Nanobody designs against a phage-derived Gp49-like protein

The starting design was a 125-residue nanobody that sat against a phage-derived Gp49-like protein from Bacteroidota almost entirely through its CDR3 loop. All structures here were computed, and every binding effect is a prediction rather than a measurement.

Target sequence: MNKKRELYFFKNYFEEFYEAQADKVKKKIIWTLKVIEEIDRIPDIYLKHLKNTTGLYEIRVQVGNNIFRIFCFFDLDNIVVVGNGFQKKTQKTPKQQIERAEQIKREYYESKK

Starting nanobody: QVQLVESGGGLVQAGGSLRLSCAASGSVSSIKGTGWYRQAPGKQRELVAAIKRDGSTAYADSVKGRFTISRGNAKNTVYLQMNSLSVEDTAVYYCAAFALSFAKIPTSPSFYDYWGQGTQVTVSS

Co-folded model of the target and the binder:
Amino acid sequence: MNKKRELYFFKNYFEEFYEAQADKVKKKIIWTLKVIEEIDRIPDIYLKHLKNTTGLYEIRVQVGNNIFRIFCFFDLDNIVVVGNGFQKKTQKTPKQQIERAEQIKREYYESKK
Amino acid sequence: QVQLVESGGGLVQAGGSLRLSCAASGSVSSIKGTGWYRQAPGKQRELVAAIKRDGSTAYADSVKGRFTISRGNAKNTVYLQMNSLSVEDTAVYYCAAFALSFAKIPTSPSFYDYWGQGTQVTVSS
Repeated sequence: MNKKRELYFFKNYFEEFYEAQADKVKKKIIWTLKVIEEIDRIPDIYLKHLKNTTGLYEIRVQVGNNIFRIFCFFDLDNIVVVGNGFQKKTQKTPKQQIERAEQIKREYYESKK
Repeated sequence: QVQLVESGGGLVQAGGSLRLSCAASGSVSSIKGTGWYRQAPGKQRELVAAIKRDGSTAYADSVKGRFTISRGNAKNTVYLQMNSLSVEDTAVYYCAAFALSFAKIPTSPSFYDYWGQGTQVTVSS
């Protein structure tokens, strides 16, 4: 069975976030990434489109009461470019984190020129 | 659920060759790629070579042209042919496998889900 999607970690943005997490969180992140690459129609609990952005998506991970969000976007139909992540401390996603994700996306496409 | 077993390590003179083997067992259908890391005394573990299920490969700059990674046809075995060995290649070599699908083979050990126990390669001058 071929995969539905492939992951691409642009520079070290995601890896810096990932490496800072406890092992239990790392395991849940990896499990969630596997869902994203394998499941044809991904439930919103794992991946949600962000309104009023240039096509950003939010990878959604929860471990107990700790909530994590990882921004990504699609290049071509099947490549998931994974960017910055953060631990969500409030009900709303901080605008600063969204702005950072938009900048990472711009940087990615500039690097392809 | 996946087990990796390395073989083929040992002592070899500089300029010589060795072939390492990594045999996978268990839920091998979950493996999307396999590679070799090495760790010399006092150094960080580094990716040497990896091969994806689709046949694409990646090599460390220090081994390009000397090492070749390949996969057995009907077997769950990955080989590392190491030619023109030097003392700088002395290390414990670890087989590792990843279960995620990557467009670019990852170099961070954290994304390799399965690890072997390691096999010593010692290159004498």

Numbering runs sequentially along each chain and follows no antibody scheme. The backbones of binder S101 and A103 hydrogen-bonded to the backbone of L7, in a target strand. Binder L100 lay between that strand and the target helix bearing I30, L33, K34 and E37, while binder F111 covered a largely aromatic patch around target F9 and Y18. Binder S108 and S110 hydrogen-bonded to target E19, and K52 in CDR2 formed a salt bridge with target E6. Each design made swaps in the best binder so far, called the parent, and was compared with it.

The first design combined S101D, S110G and F111Y. The old serines had touched target K3, E6, L7 and E37, and Y18 and E19, respectively, and the phenylalanine had met target F9, F14, E15, Y18 and I30. The predicted call was far worse. No reliable pose emerged, so no swap could be singled out, though an aspartate near target E37 may have been repelled.

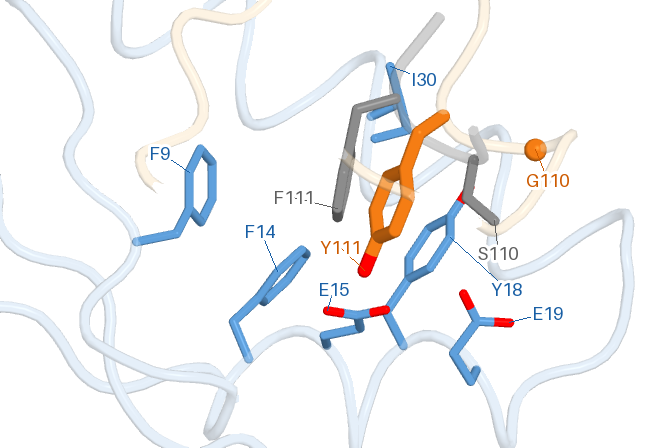
F111Y and S110G beside target F9, Y18 and E19, with old side chains in gray, new ones in orange and target residues in blue. Here and below, any dashes link polar atoms that lie close in one sampled model; the discussion ignores those that don't recur across predictions.

Next came S101L, A103V and S110W, at the positions bonded to target L7 and beside target Y18. Under this variant, interaction with the target was predicted to be strongly disfavoured. The binder found no dependable placement, perhaps because the loop could not fit three larger side chains at once.

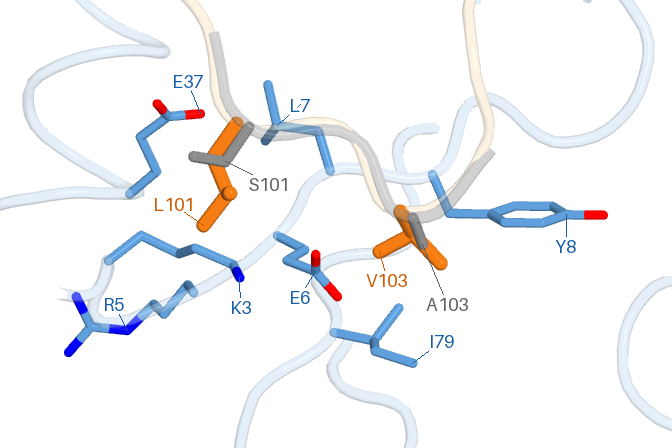
S101L and A103V, laid onto the earlier design's pose, near target K3, E6, L7, Y8 and E37.

Consider S30I, which replaced a CDR1 serine that had no lasting target contact. It worsened predicted binding. The isoleucine made no lasting contact either, but binder K52 lost its salt bridge and binder F102 left target L7, suggesting an indirect effect on how the loops sat.

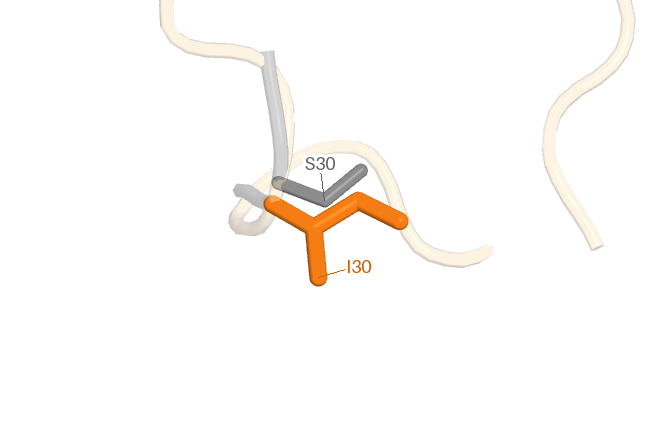
S30I, with no target residue close enough to draw.

S110Y changed only the serine that lay against target Y18 and bonded to E19. The thing to know about this swap is that it greatly weakened the modelled interaction. The tyrosine reached target Y18, E19 and K26, but the hydrogen bond vanished, as did the binder's K52 salt bridge and some packing by L100 and F102. The ring probably displaced the loop.

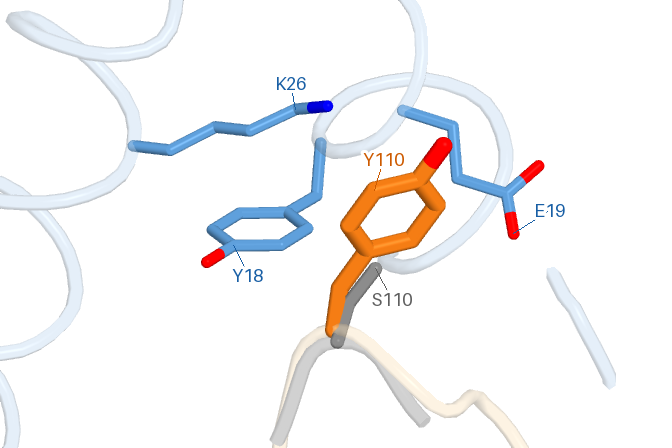
S110Y beside target Y18, E19 and K26.

S101V, F102V and S108V replaced a serine bonded to target L7 and E37, a phenylalanine resting on L7 and F9, and a serine bonded to E19. The computed call was far worse. There was no trustworthy pose, and hence no contacts to explain the loss.

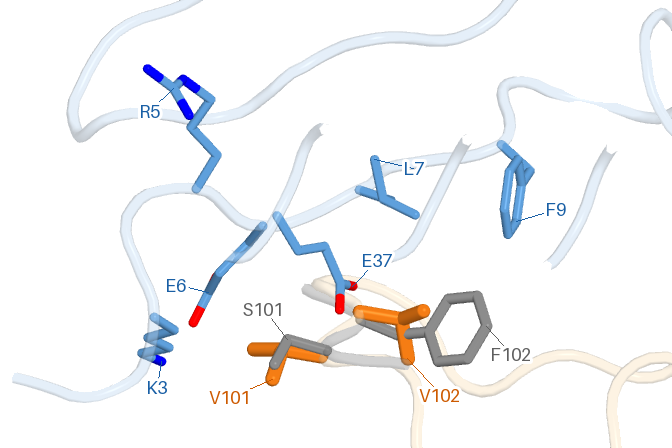
S101V and F102V near target K3, L7, F9 and E37.

Another design joined F102V with F111L and D113I. Both phenylalanines had touched target F9, and the aspartate had only grazed target I30. Under this variant, binding was predicted to be favoured, and it became the parent. Binder V102 kept target F9, L111 met target F9, E15 and Y18, and I113 had no stable contact. Binder L100 gained target F9 while losing K34, and binder S110 gained a backbone hydrogen bond to target Y18. Smaller hydrophobic residues may have let the loop settle, though no swap was isolated.

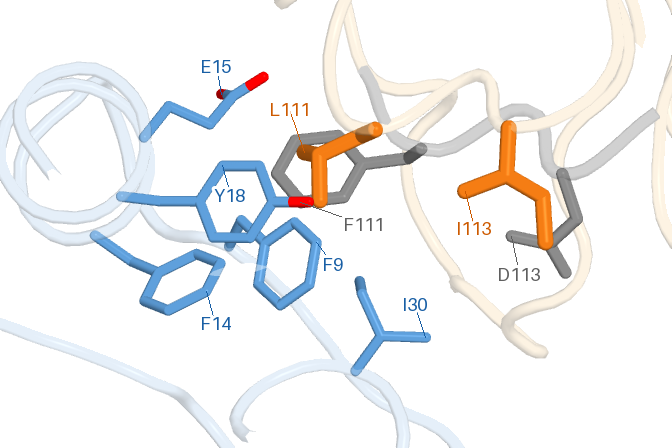
F111L and D113I with target F9, F14, E15, Y18 and I30.

Consider K104Y with S108H, where the lysine had leaned on target Y8 and the serine had bonded to target E15 and E19. The pair worsened predicted binding. The tyrosine kept target Y8, but the histidine touched only E15, and binder S110 and L111 both lost contacts with target Y18. Loosening along that helix was a plausible cause, although binder A103 also left target Y8.

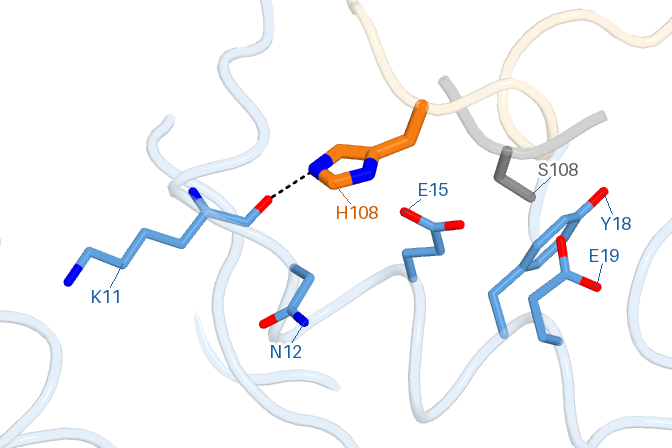
S108H near target E15, Y18 and E19.

S108G stripped the side chain from that same serine beside target E15 and E19. The thing to know is that it left the predicted interaction about the same, so the parent stayed. Glycine merely brushed target E15, which suggested that the serine's hydrogen bonds were dispensable.

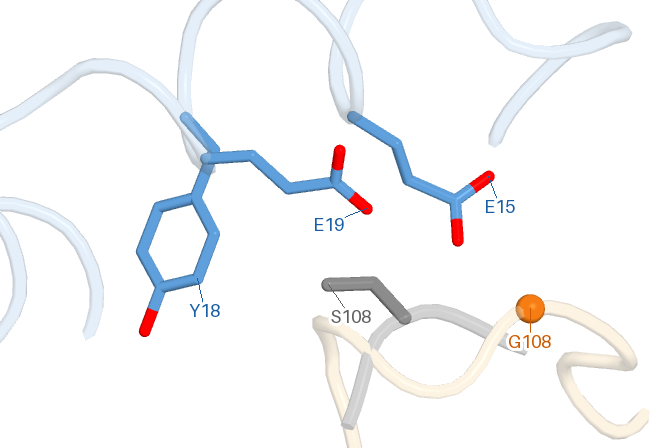
S108G beside target E15, Y18 and E19.

S101F replaced a serine that touched target K3 and E37 and made backbone hydrogen bonds to L7 and E37. The predicted call was no real difference, and the swap was not kept. Phenylalanine preserved all those contacts, so this position seemed to work mainly through its backbone.

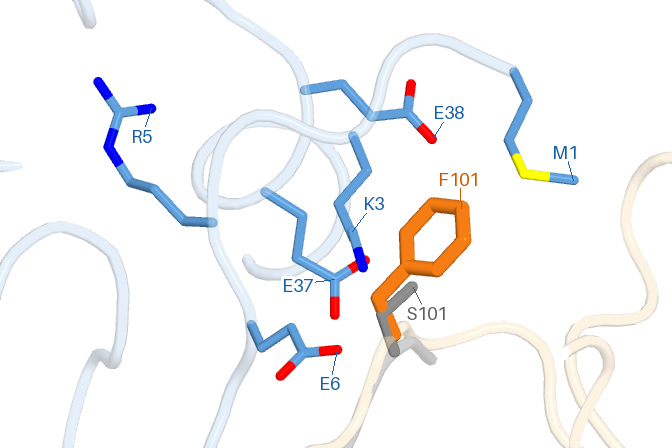
S101F among target K3, R5, E6 and E37.

A103K lengthened a residue that lay against target E6 and Y8 and paired with the L7 backbone. Under this variant, the modelled interaction was favoured, and it became the parent. Lysine retained the backbone bond and target Y8, and in later comparisons also touched target E6 and I79. No salt bridge appeared for it, so fuller packing on the strand was a likelier reason than charge.

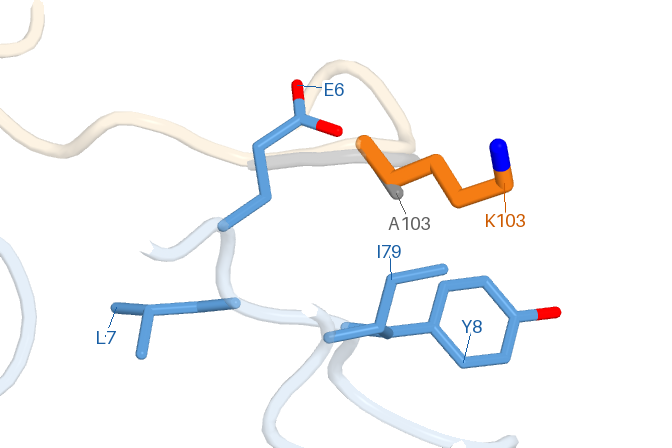
A103K beside target E6, L7, Y8 and I79.

Consider A99I with S108L. The alanine had scarcely reached target K34 and E37, and the serine had bonded to target E19. Together the swaps improved predicted binding and were carried forward. Binder I99 rested on target I30 and K34, with a backbone hydrogen bond to K34, while binder L108 spread across target E15, Y18 and E19. Added packing at either or both sites apparently outweighed the lost serine bond and a new like-charge approach between binder K32 and target K34.

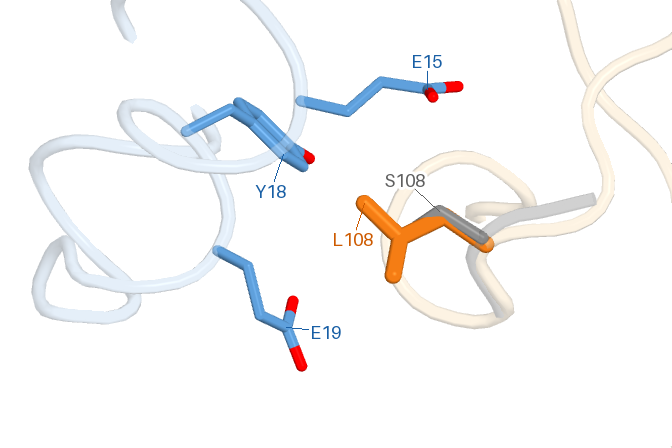
S108L beside target E15, Y18 and E19.

I99Y, L100F and S101Y put aromatic rings along the stretch touching target K3, L7, I30, L33, K34 and E37. The thing to know about this set is that it sharply weakened the predicted interaction. The three positions kept their contacts, but binder K52 and K103 lost target E6, and binder V102 lost target F9. Since a ring at 101 had been tolerated, crowding at 99 or 100 seemed the likelier cause.

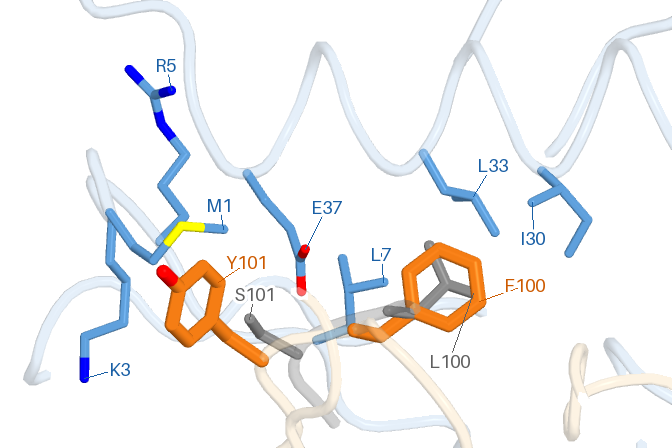
S101Y and L100F near target K3, L7, I30, L33 and E37.

V102I and K103P changed a valine lying on target L7 and F9, and the lysine that touched target E6, Y8 and I79 and bonded to L7. The computed call was worse. Isoleucine kept the valine's contacts, but proline retained only target E6, and the binder's K52 salt bridge disappeared. Proline has no backbone NH to donate, which probably broke the strand pairing.

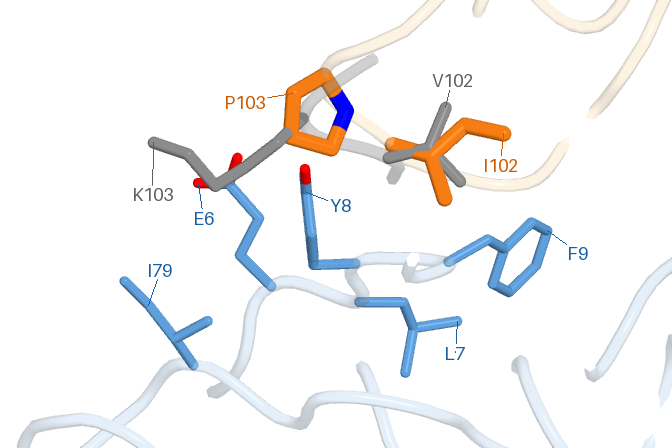
K103P and V102I with target E6, L7, Y8, F9 and I79.

K32Q and L100E replaced the lysine near target K34 and the leucine nestled among target L7, I30, L33 and K34. Under this variant, binding was predicted to be heavily disfavoured. Glutamine made no lasting contact, while glutamate lost target L7 and L33 and sat close to the acidic E37. Putting a charge in that hydrophobic site likely cost far more than separating the lysines could repay.

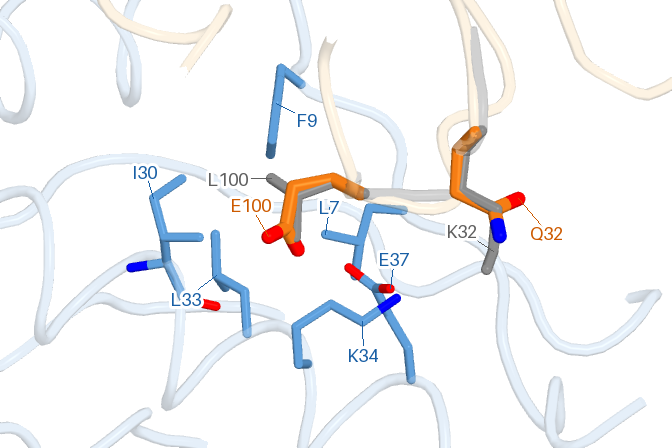
L100E and K32Q near target L7, I30, L33, K34 and E37.

Consider L111Y, at the leucine touching target F9, E15 and Y18. It made predicted binding far worse. Tyrosine met target F9, F14 and Y18 but lost E15. The contacts hardly explained so large a drop, though the ring's bulk or a poorly satisfied hydroxyl may have been costly in this nonpolar patch.

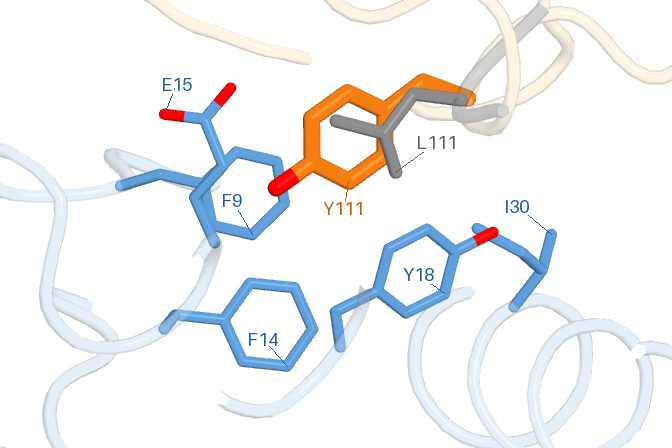
L111Y among target F9, F14, E15, Y18 and I30.

S29D, A58K and K103V changed two residues without lasting target contacts and the lysine on target E6, Y8 and I79. The thing to know is that predicted binding stayed about level, and the parent was retained. Binder D29 and K58 remained unengaged, while V103 kept target E6, Y8 and the L7 backbone bond. Position 103 therefore seemed not to need a charge, although the other swaps could have masked an effect.

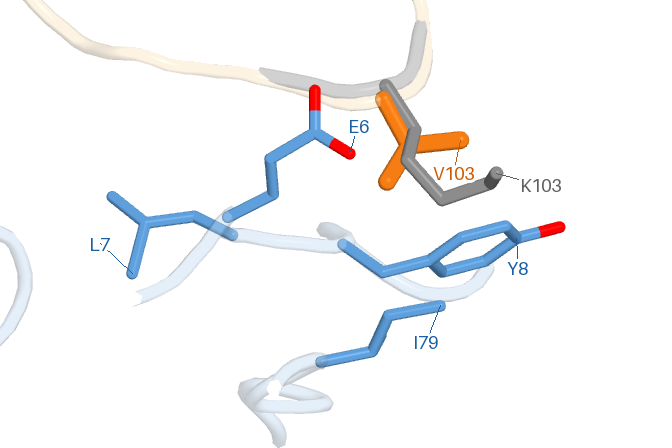
K103V beside target E6, L7, Y8 and I79.

V28T and G33I altered CDR1 residues that had no regular contact with the target. The predicted call was essentially no difference, and neither was kept. The new residues also stayed clear of the target, and small gains and losses in CDR3 contacts may have cancelled out.

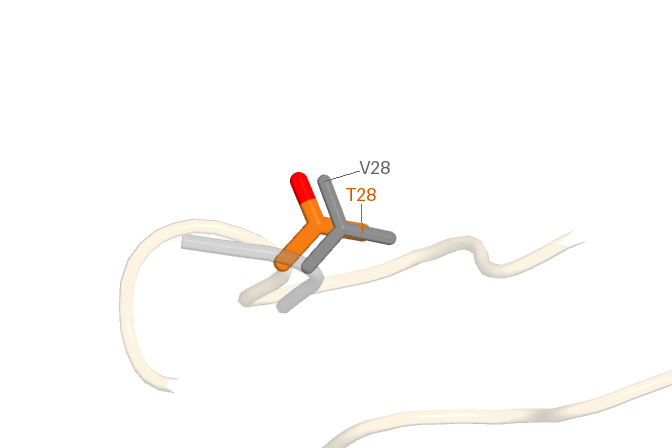
V28T, with no target residue near enough to show.

The best design overall carried A99I, F102V, A103K, S108L, F111L and D113I. It was predicted to bind far better than the start, with a confidently modelled interface.

Final nanobody: QVQLVESGGGLVQAGGSLRLSCAASGSVSSIKGTGWYRQAPGKQRELVAAIKRDGSTAYADSVKGRFTISRGNAKNTVYLQMNSLSVEDTAVYYCAAFILSVKKIPTLPSLYIYWGQGTQVTVSS

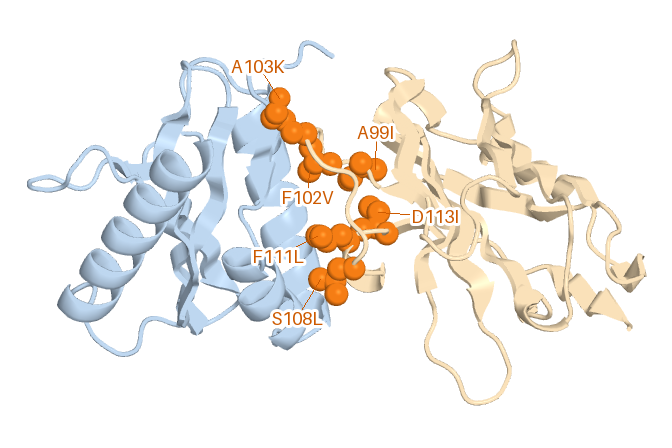
The whole final complex, with the target in pale blue, the binder in pale orange and side chains that differ from the start as orange spheres.

The predictions favoured a CDR3 whose backbone at 101 and 103 paired with target L7, supported by the salt bridge from binder K52 to target E6. Position 101 accepted serine or phenylalanine, and 103 suited lysine and apparently valine. Around that pairing they favoured aliphatic side chains, mostly introduced in combination: isoleucine at 99 and the original leucine at 100 against the target's I30 helix, valine at 102 and leucine at 111 around target F9, and leucine at 108 across target E15, Y18 and E19. Binder 110 did best as a small serine bonded to target E19. The predictions argued against tyrosine at 110 or 111 and isoleucine at 30 and, less directly, against glutamate at 100, proline at 103 and a run of aromatic rings from 99 to 101.